The target is S-protein homolog 4 from Arabidopsis thaliana: QVKPGSDLKWSTLKSVVTITNRLGDGSTLKLHCKSADDDLGLKILAPNGSWSFKFRPSIVPGVTLFFCHFTWPGQSKWFNIYDDDRDGVRMGIPCIYCIWDIGKYGPCRFSEIDDAFNICYDWNGNRRS

The starting binder is a nanobody of 119 residues: DVQLVESGGGLVQAGGSLRLSCAASGFTFSSYTMYWGRQAPGKGREWVSGIDRSGDKTAYAKSVKGRFTISRDNAKNTLYLQMNNLKPEDTALYYCARYGSGIKDDDYWGQGTQVTVSS

Residues are numbered sequentially along each chain, without an antibody numbering scheme. Every structure and every change in binding described here is computed, and none is measured.

The site consists mostly of loops. The target's R56 leads into a largely nonpolar stretch from P57 to V63, while another loop presents the acidic D37 and D38 along with L40. At the start, the binder's CDR3 surrounds target R56 with Y99, the backbones of G100 and G102, and D107. From CDR2, R53 forms a salt bridge with target D37, and framework W47 rests against target W10 and I59. Each design is made from, and compared with, the best so far, called the incumbent.

The first design combines Y99D and S101F in CDR3. Y99 lies along target R56 to I59, hydrogen bonding to R56 and the P57 backbone, while S101 only grazes the site. The predicted effect on binding is favorable, and both mutations pass into the new incumbent. D99 forms a salt bridge with target R56 and a hydrogen bond with S58, and F101 covers target R56, S58, V63 and T64. Binder D105 also pairs with the arginine. Charge complementarity is a plausible reason, though this comparison cannot separate the two mutations.

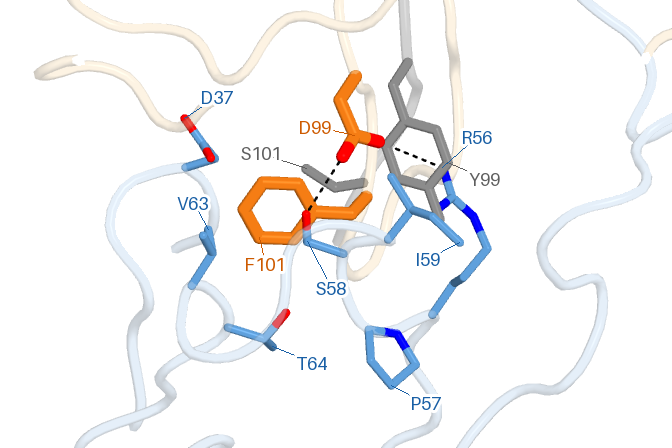
Y99D and S101F beside target R56, S58 and V63, with old side chains gray, new ones orange and target residues blue. In every panel, a dashed line is a polar contact in that particular model; the text follows the consensus of the predictions, so the two can differ.

A59L enlarges a CDR2 alanine that rests on target P61. With leucine in place, the binder is expected to bind far worse. No reliable pose emerges, so the idea that leucine is too long for the space remains an inference.

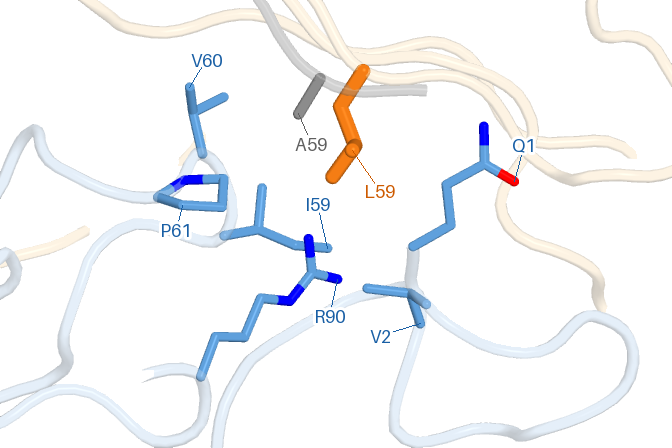
A59L with target I59, V60 and P61.

G102Y adds a ring to a CDR3 glycine whose backbone hydrogen bonds to that of target R56. What it produces in the model is weaker binding. The backbone bond survives and the tyrosine reaches target S35, S58, T64 and F66, but the binder shifts, losing the salt bridges made by its R53 and D99. The added packing apparently does not repay that loss.

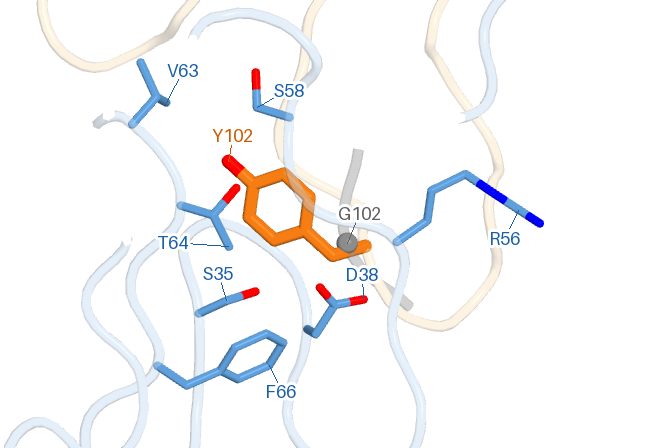
G102Y among target S35, R56, S58, T64 and F66.

I51V shortens a CDR2 residue that only brushes target V60. Here the mutation keeps predicted binding about steady, and the incumbent stays. Valine is just as peripheral, which may explain the indifference, although the salt bridge from binder R53 to target D37 disappears and new framework contacts form.

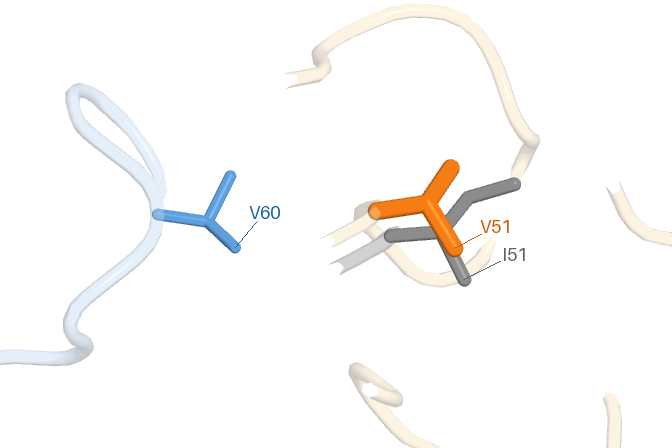
I51V near target V60.

The next design pairs F101S with G102S. In the incumbent, F101 lies over target R56, S58, V63 and T64, and G102 holds the R56 backbone. The computed effect is roughly null, and the pair is not adopted. In a shifted pose, S101 hydrogen bonds to target D38, while S102 keeps the backbone bond and meets target F55 and F66. These gains may offset contacts lost at target W10 and D37.

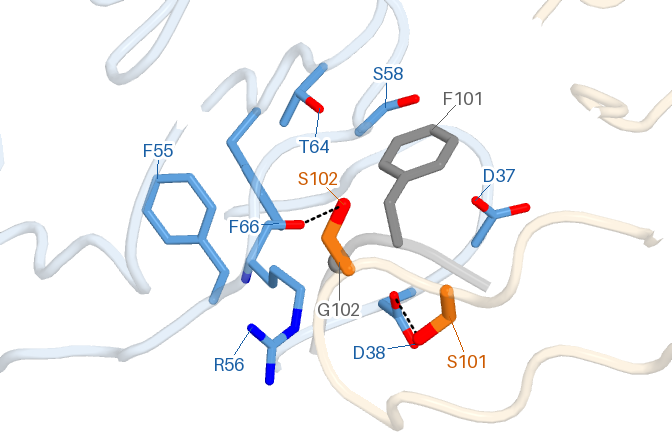
F101S and G102S with target D37, D38, F55, R56 and F66.

K57A and G102E alter CDR2 and CDR3 together. Binder K57 bonds to the backbone of target G62 and pairs with target D85, while G102 meets the backbone of target R56. The prediction is strongly unfavorable, with no dependable pose to inspect. Either removing the lysine's bonds or placing a glutamate near the target's acidic loop could be responsible.

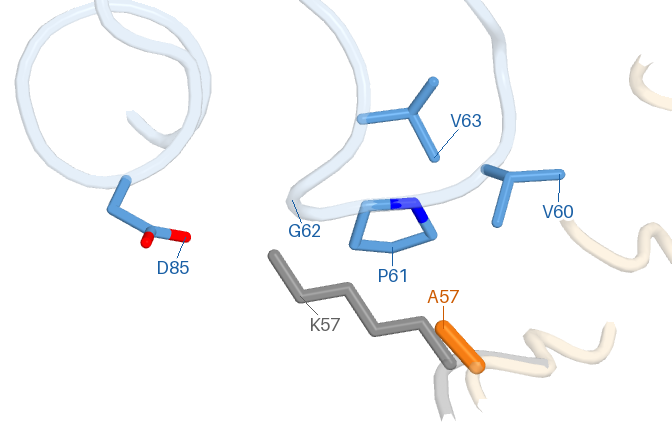
K57A with target G62, V63 and D85.

D105Q removes the charge from a CDR3 aspartate that forms salt bridges with target K14 and R56. With this mutation, the binder is predicted to bind worse. Glutamine still hydrogen bonds to target K14 and touches R56, but a neutral amide is probably a poor substitute for a carboxylate between two positive groups.

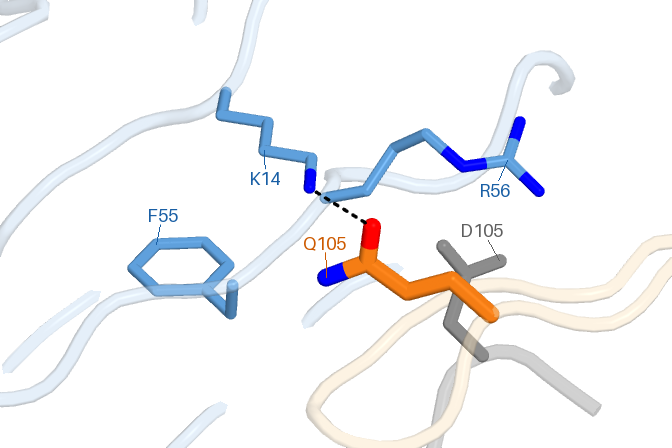
D105Q with target K14, F55 and R56.

A59V puts a branched side chain on the CDR2 alanine that contacts target P61. What it produces is tighter modelled binding, and this design becomes the incumbent. Valine touches both V60 and P61 of the target, although binder W47 leaves target W10 and binder K57 leaves target D85. Given the leucine result, this nonpolar patch seems to reward a compact addition while having little room for a longer one.

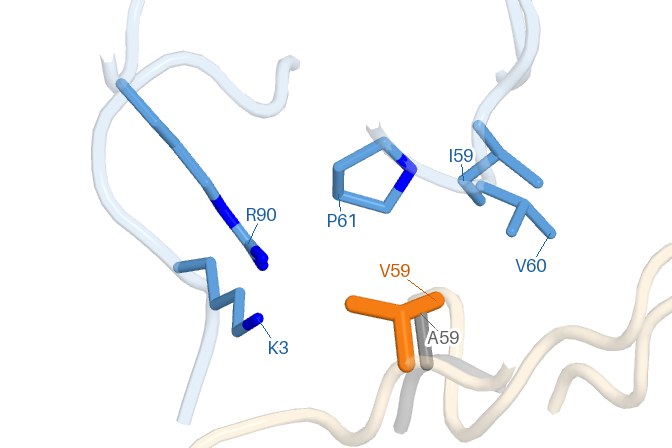
A59V against target I59, V60 and P61.

G100Y replaces a CDR3 glycine now in only marginal contact with target R56. Here the mutation sharply lowers predicted binding. The tyrosine finds no lasting partner, the pose moves, and binder D99 and F101 lose their salt bridge and packing with target R56. The glycine may matter for the shape it allows the loop to take.

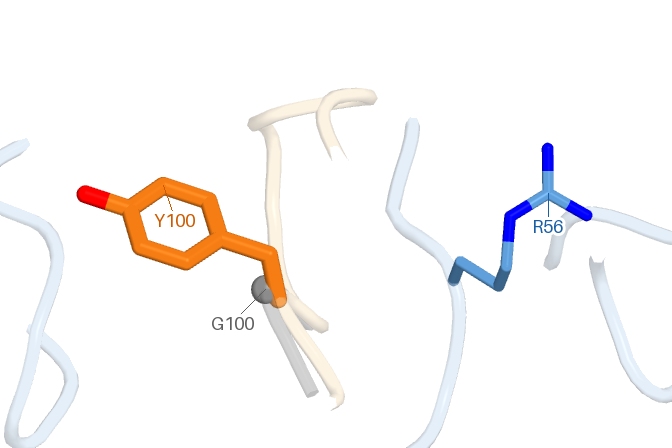
G100Y near target R56.

I103Y and Y108L come together in CDR3, where I103 nestles against target D38, L40 and F66 and Y108 has no persistent contact. The computed effect is heavily unfavorable. Y103 retains target D38 and L40 but not F66, L108 stays unengaged, and binder E46 comes near the like charge of target D7. A poor fit for the ring is plausible, but either mutation could contribute.

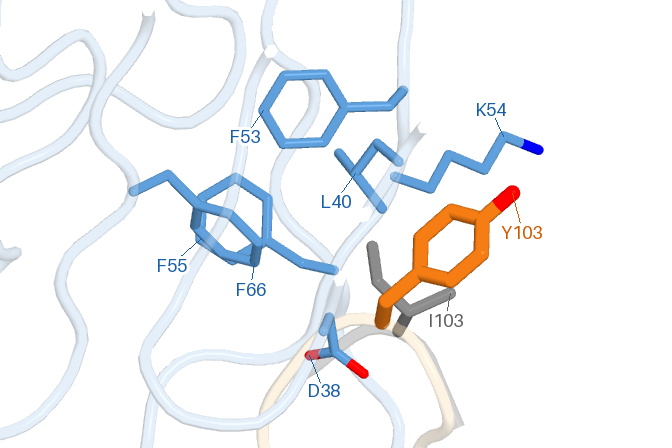
I103Y with target D38, L40 and F66.

D105N exchanges the aspartate bridging target K14 and R56 for an amide of nearly the same size. The model's call is unfavorable. Asparagine hydrogen bonds to the backbone of target R56, and the salt bridges are gone. Since glutamine also falls short, charge is the likely requirement.

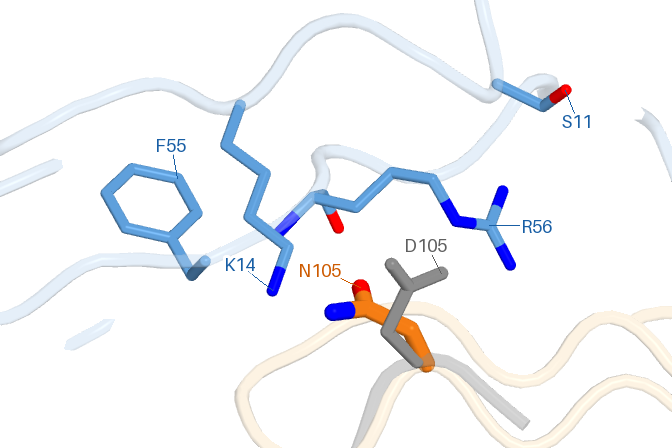
D105N with target K14 and R56.

I103Y now appears alone, replacing the isoleucine that sits against target D38, L40 and F66. With tyrosine there, the binder is expected to bind much worse, and no trustworthy pose is found. This mutation is therefore enough for a large predicted loss without Y108L, probably because the patch cannot accommodate a long, rigid ring.

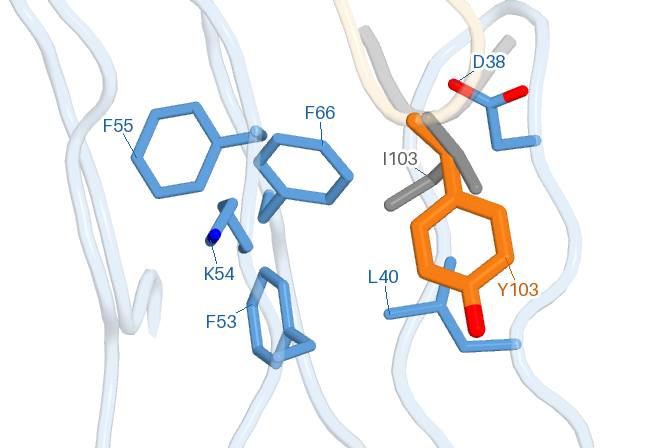
I103Y beside target D38, L40, F55 and F66.

G100W places the largest side chain on the glycine that skims target R56. The result is far weaker predicted binding. Tryptophan hardly engages the arginine, the binder shifts, and its R53 and D99 lose their salt bridges. As with tyrosine, bulk here seems to disturb the loop while offering little in return.

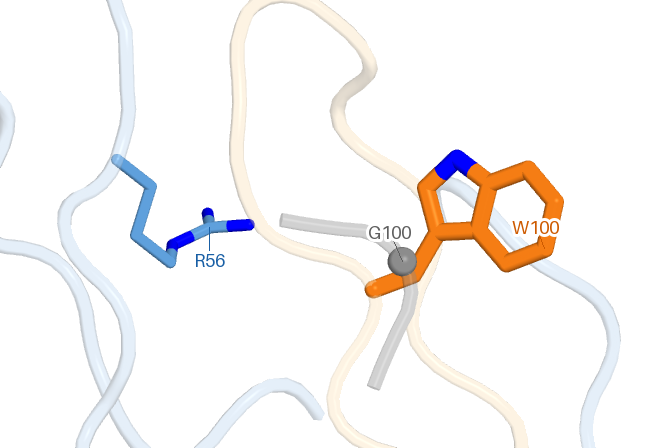
G100W near target R56.

K104S changes a CDR3 lysine that makes only glancing contact with target D38. Here the mutation greatly lowers computed binding. Serine is equally detached, yet binder D99 and D107 lose their salt bridges with target R56. The lysine may support the conformation or charge balance of this acidic CDR3, but its direct contacts do not explain the result.

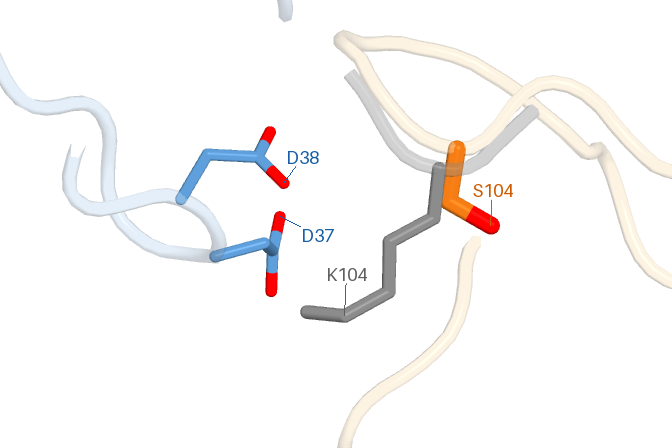
K104S near target D37 and D38.

F101S, by itself, restores the original serine in place of the ring covering target R56, S58, V63 and T64. Its predicted effect is slightly favorable, and the design becomes the incumbent. Serine keeps contact with target R56 and S58, and binder W47 regains target W10. The ring appears dispensable, which points to Y99D as the useful part of the first design.

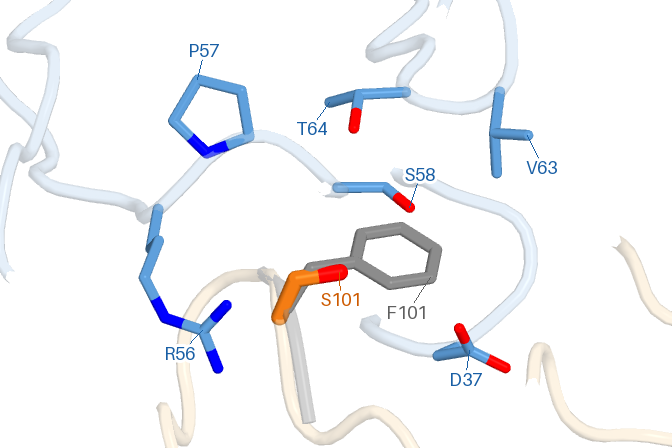
F101S with target R56, S58, V63 and T64.

V59A is combined with K104I. Binder V59 rests on target V60 and P61, while K104 lies at the edge of target D38. The computed verdict is strongly unfavorable. Alanine keeps only target P61, I104 has no stable contact, and binder I103 loses its backbone hydrogen bond to target D38. The K104S result makes loss of the lysine a suspect, though its share is not isolated here.

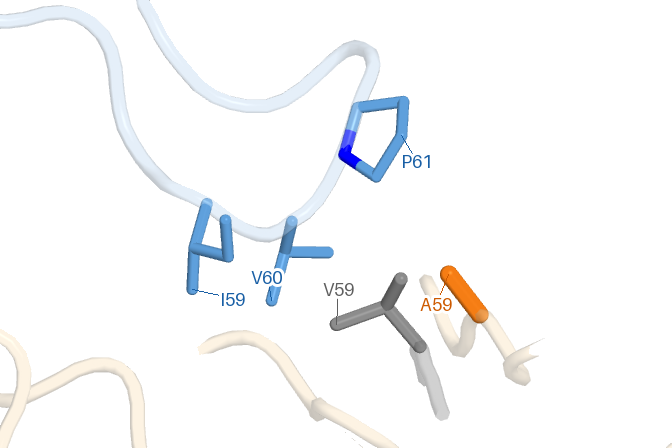
V59A with target I59, V60 and P61.

R53L replaces the CDR2 arginine that pairs with target D37. With leucine in place, the binder is predicted to bind far worse. Leucine makes no lasting contact and offers nothing to a carboxylate. The lost charge is a likely cause, although other designs lose this salt bridge at little cost, so the arginine may contribute more than that one pairing.

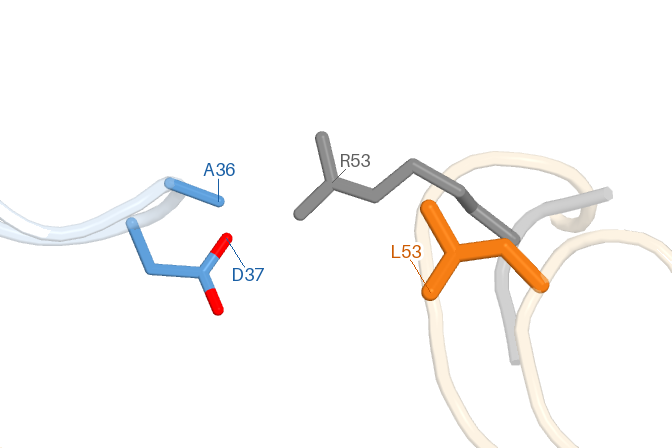
R53L near target A36 and D37.

V59A and I103V trim two nonpolar side chains, the first lying on target V60 and P61, the second on target D38, L40 and F66. What they produce is essentially unaltered modelled binding, and the incumbent stays. A59 scarcely reaches target P61, but V103 preserves the isoleucine's contacts. A smaller branched residue seems acceptable at 103, though the individual effects are unresolved.

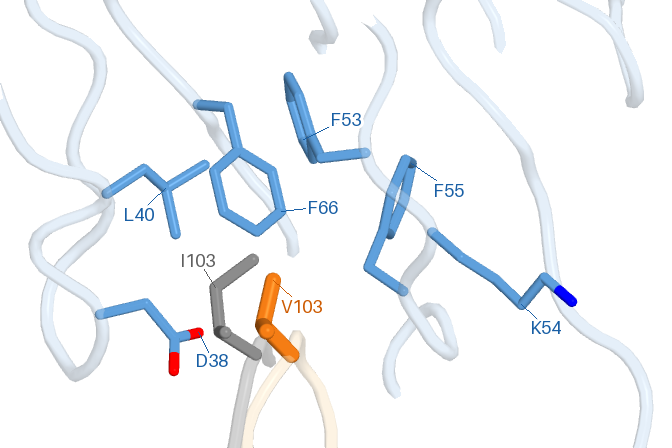
I103V with target D38, L40 and F66.

S101T adds a methyl group to the CDR3 serine that touches target R56 and S58. Here the mutation lowers predicted binding steeply. Threonine keeps those contacts and adds target P57, while binder D105 loses its packing against target K14. These small changes do not explain so large a loss. Size alone cannot either, since phenylalanine is tolerated, but branching next to the backbone might strain the loop.

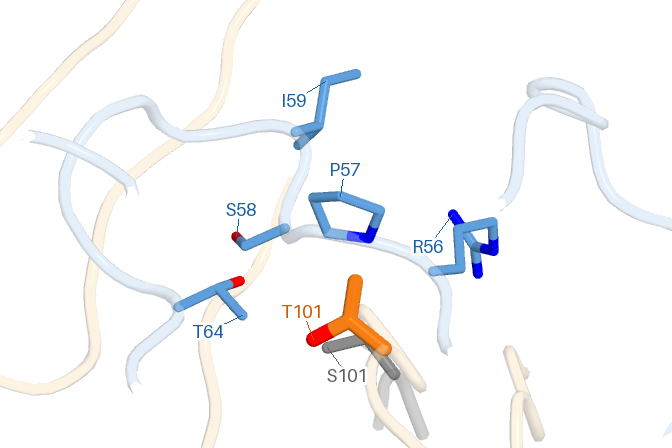
S101T with target R56, P57 and S58.

The best design overall carries A59V and Y99D, with position 101 back at serine: DVQLVESGGGLVQAGGSLRLSCAASGFTFSSYTMYWGRQAPGKGREWVSGIDRSGDKTVYAKSVKGRFTISRDNAKNTLYLQMNNLKPEDTALYYCARDGSGIKDDDYWGQGTQVTVSS

It is predicted to bind far better than the starting nanobody, and its modelled interface is of moderate confidence.

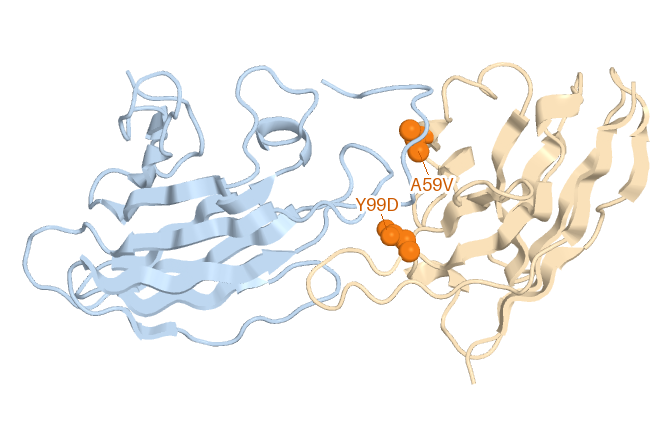
The final complex, with the target pale blue, the binder pale orange and the side chains of V59 and D99 as orange spheres.

The predictions favor a binder that surrounds target R56 with negative charge. Binder D99, D105 and D107 all pair with it, and D105, which also reaches target K14, is not well replaced by a neutral amide. Between these acids the favored residues are small: glycine at 100, serine at 101 and glycine at 102, whose backbone bonds to that of the arginine. Positive residues are favored at binder 53, opposite target D37, and at 104, despite its scant direct contact.

On the nonpolar patches, the predictions favor compact branched side chains: valine at binder 59 against target V60 and P61, and isoleucine, or possibly valine, at 103 against target L40 and F66. Binder Y35, W47 and W109 complete the modelled interface around target W10, though no mutation tests them. The changes to avoid in the binder are leucine at 59, aromatic rings at 100, 102 or 103, threonine at 101, and removal of the charge at 53, 104 or 105.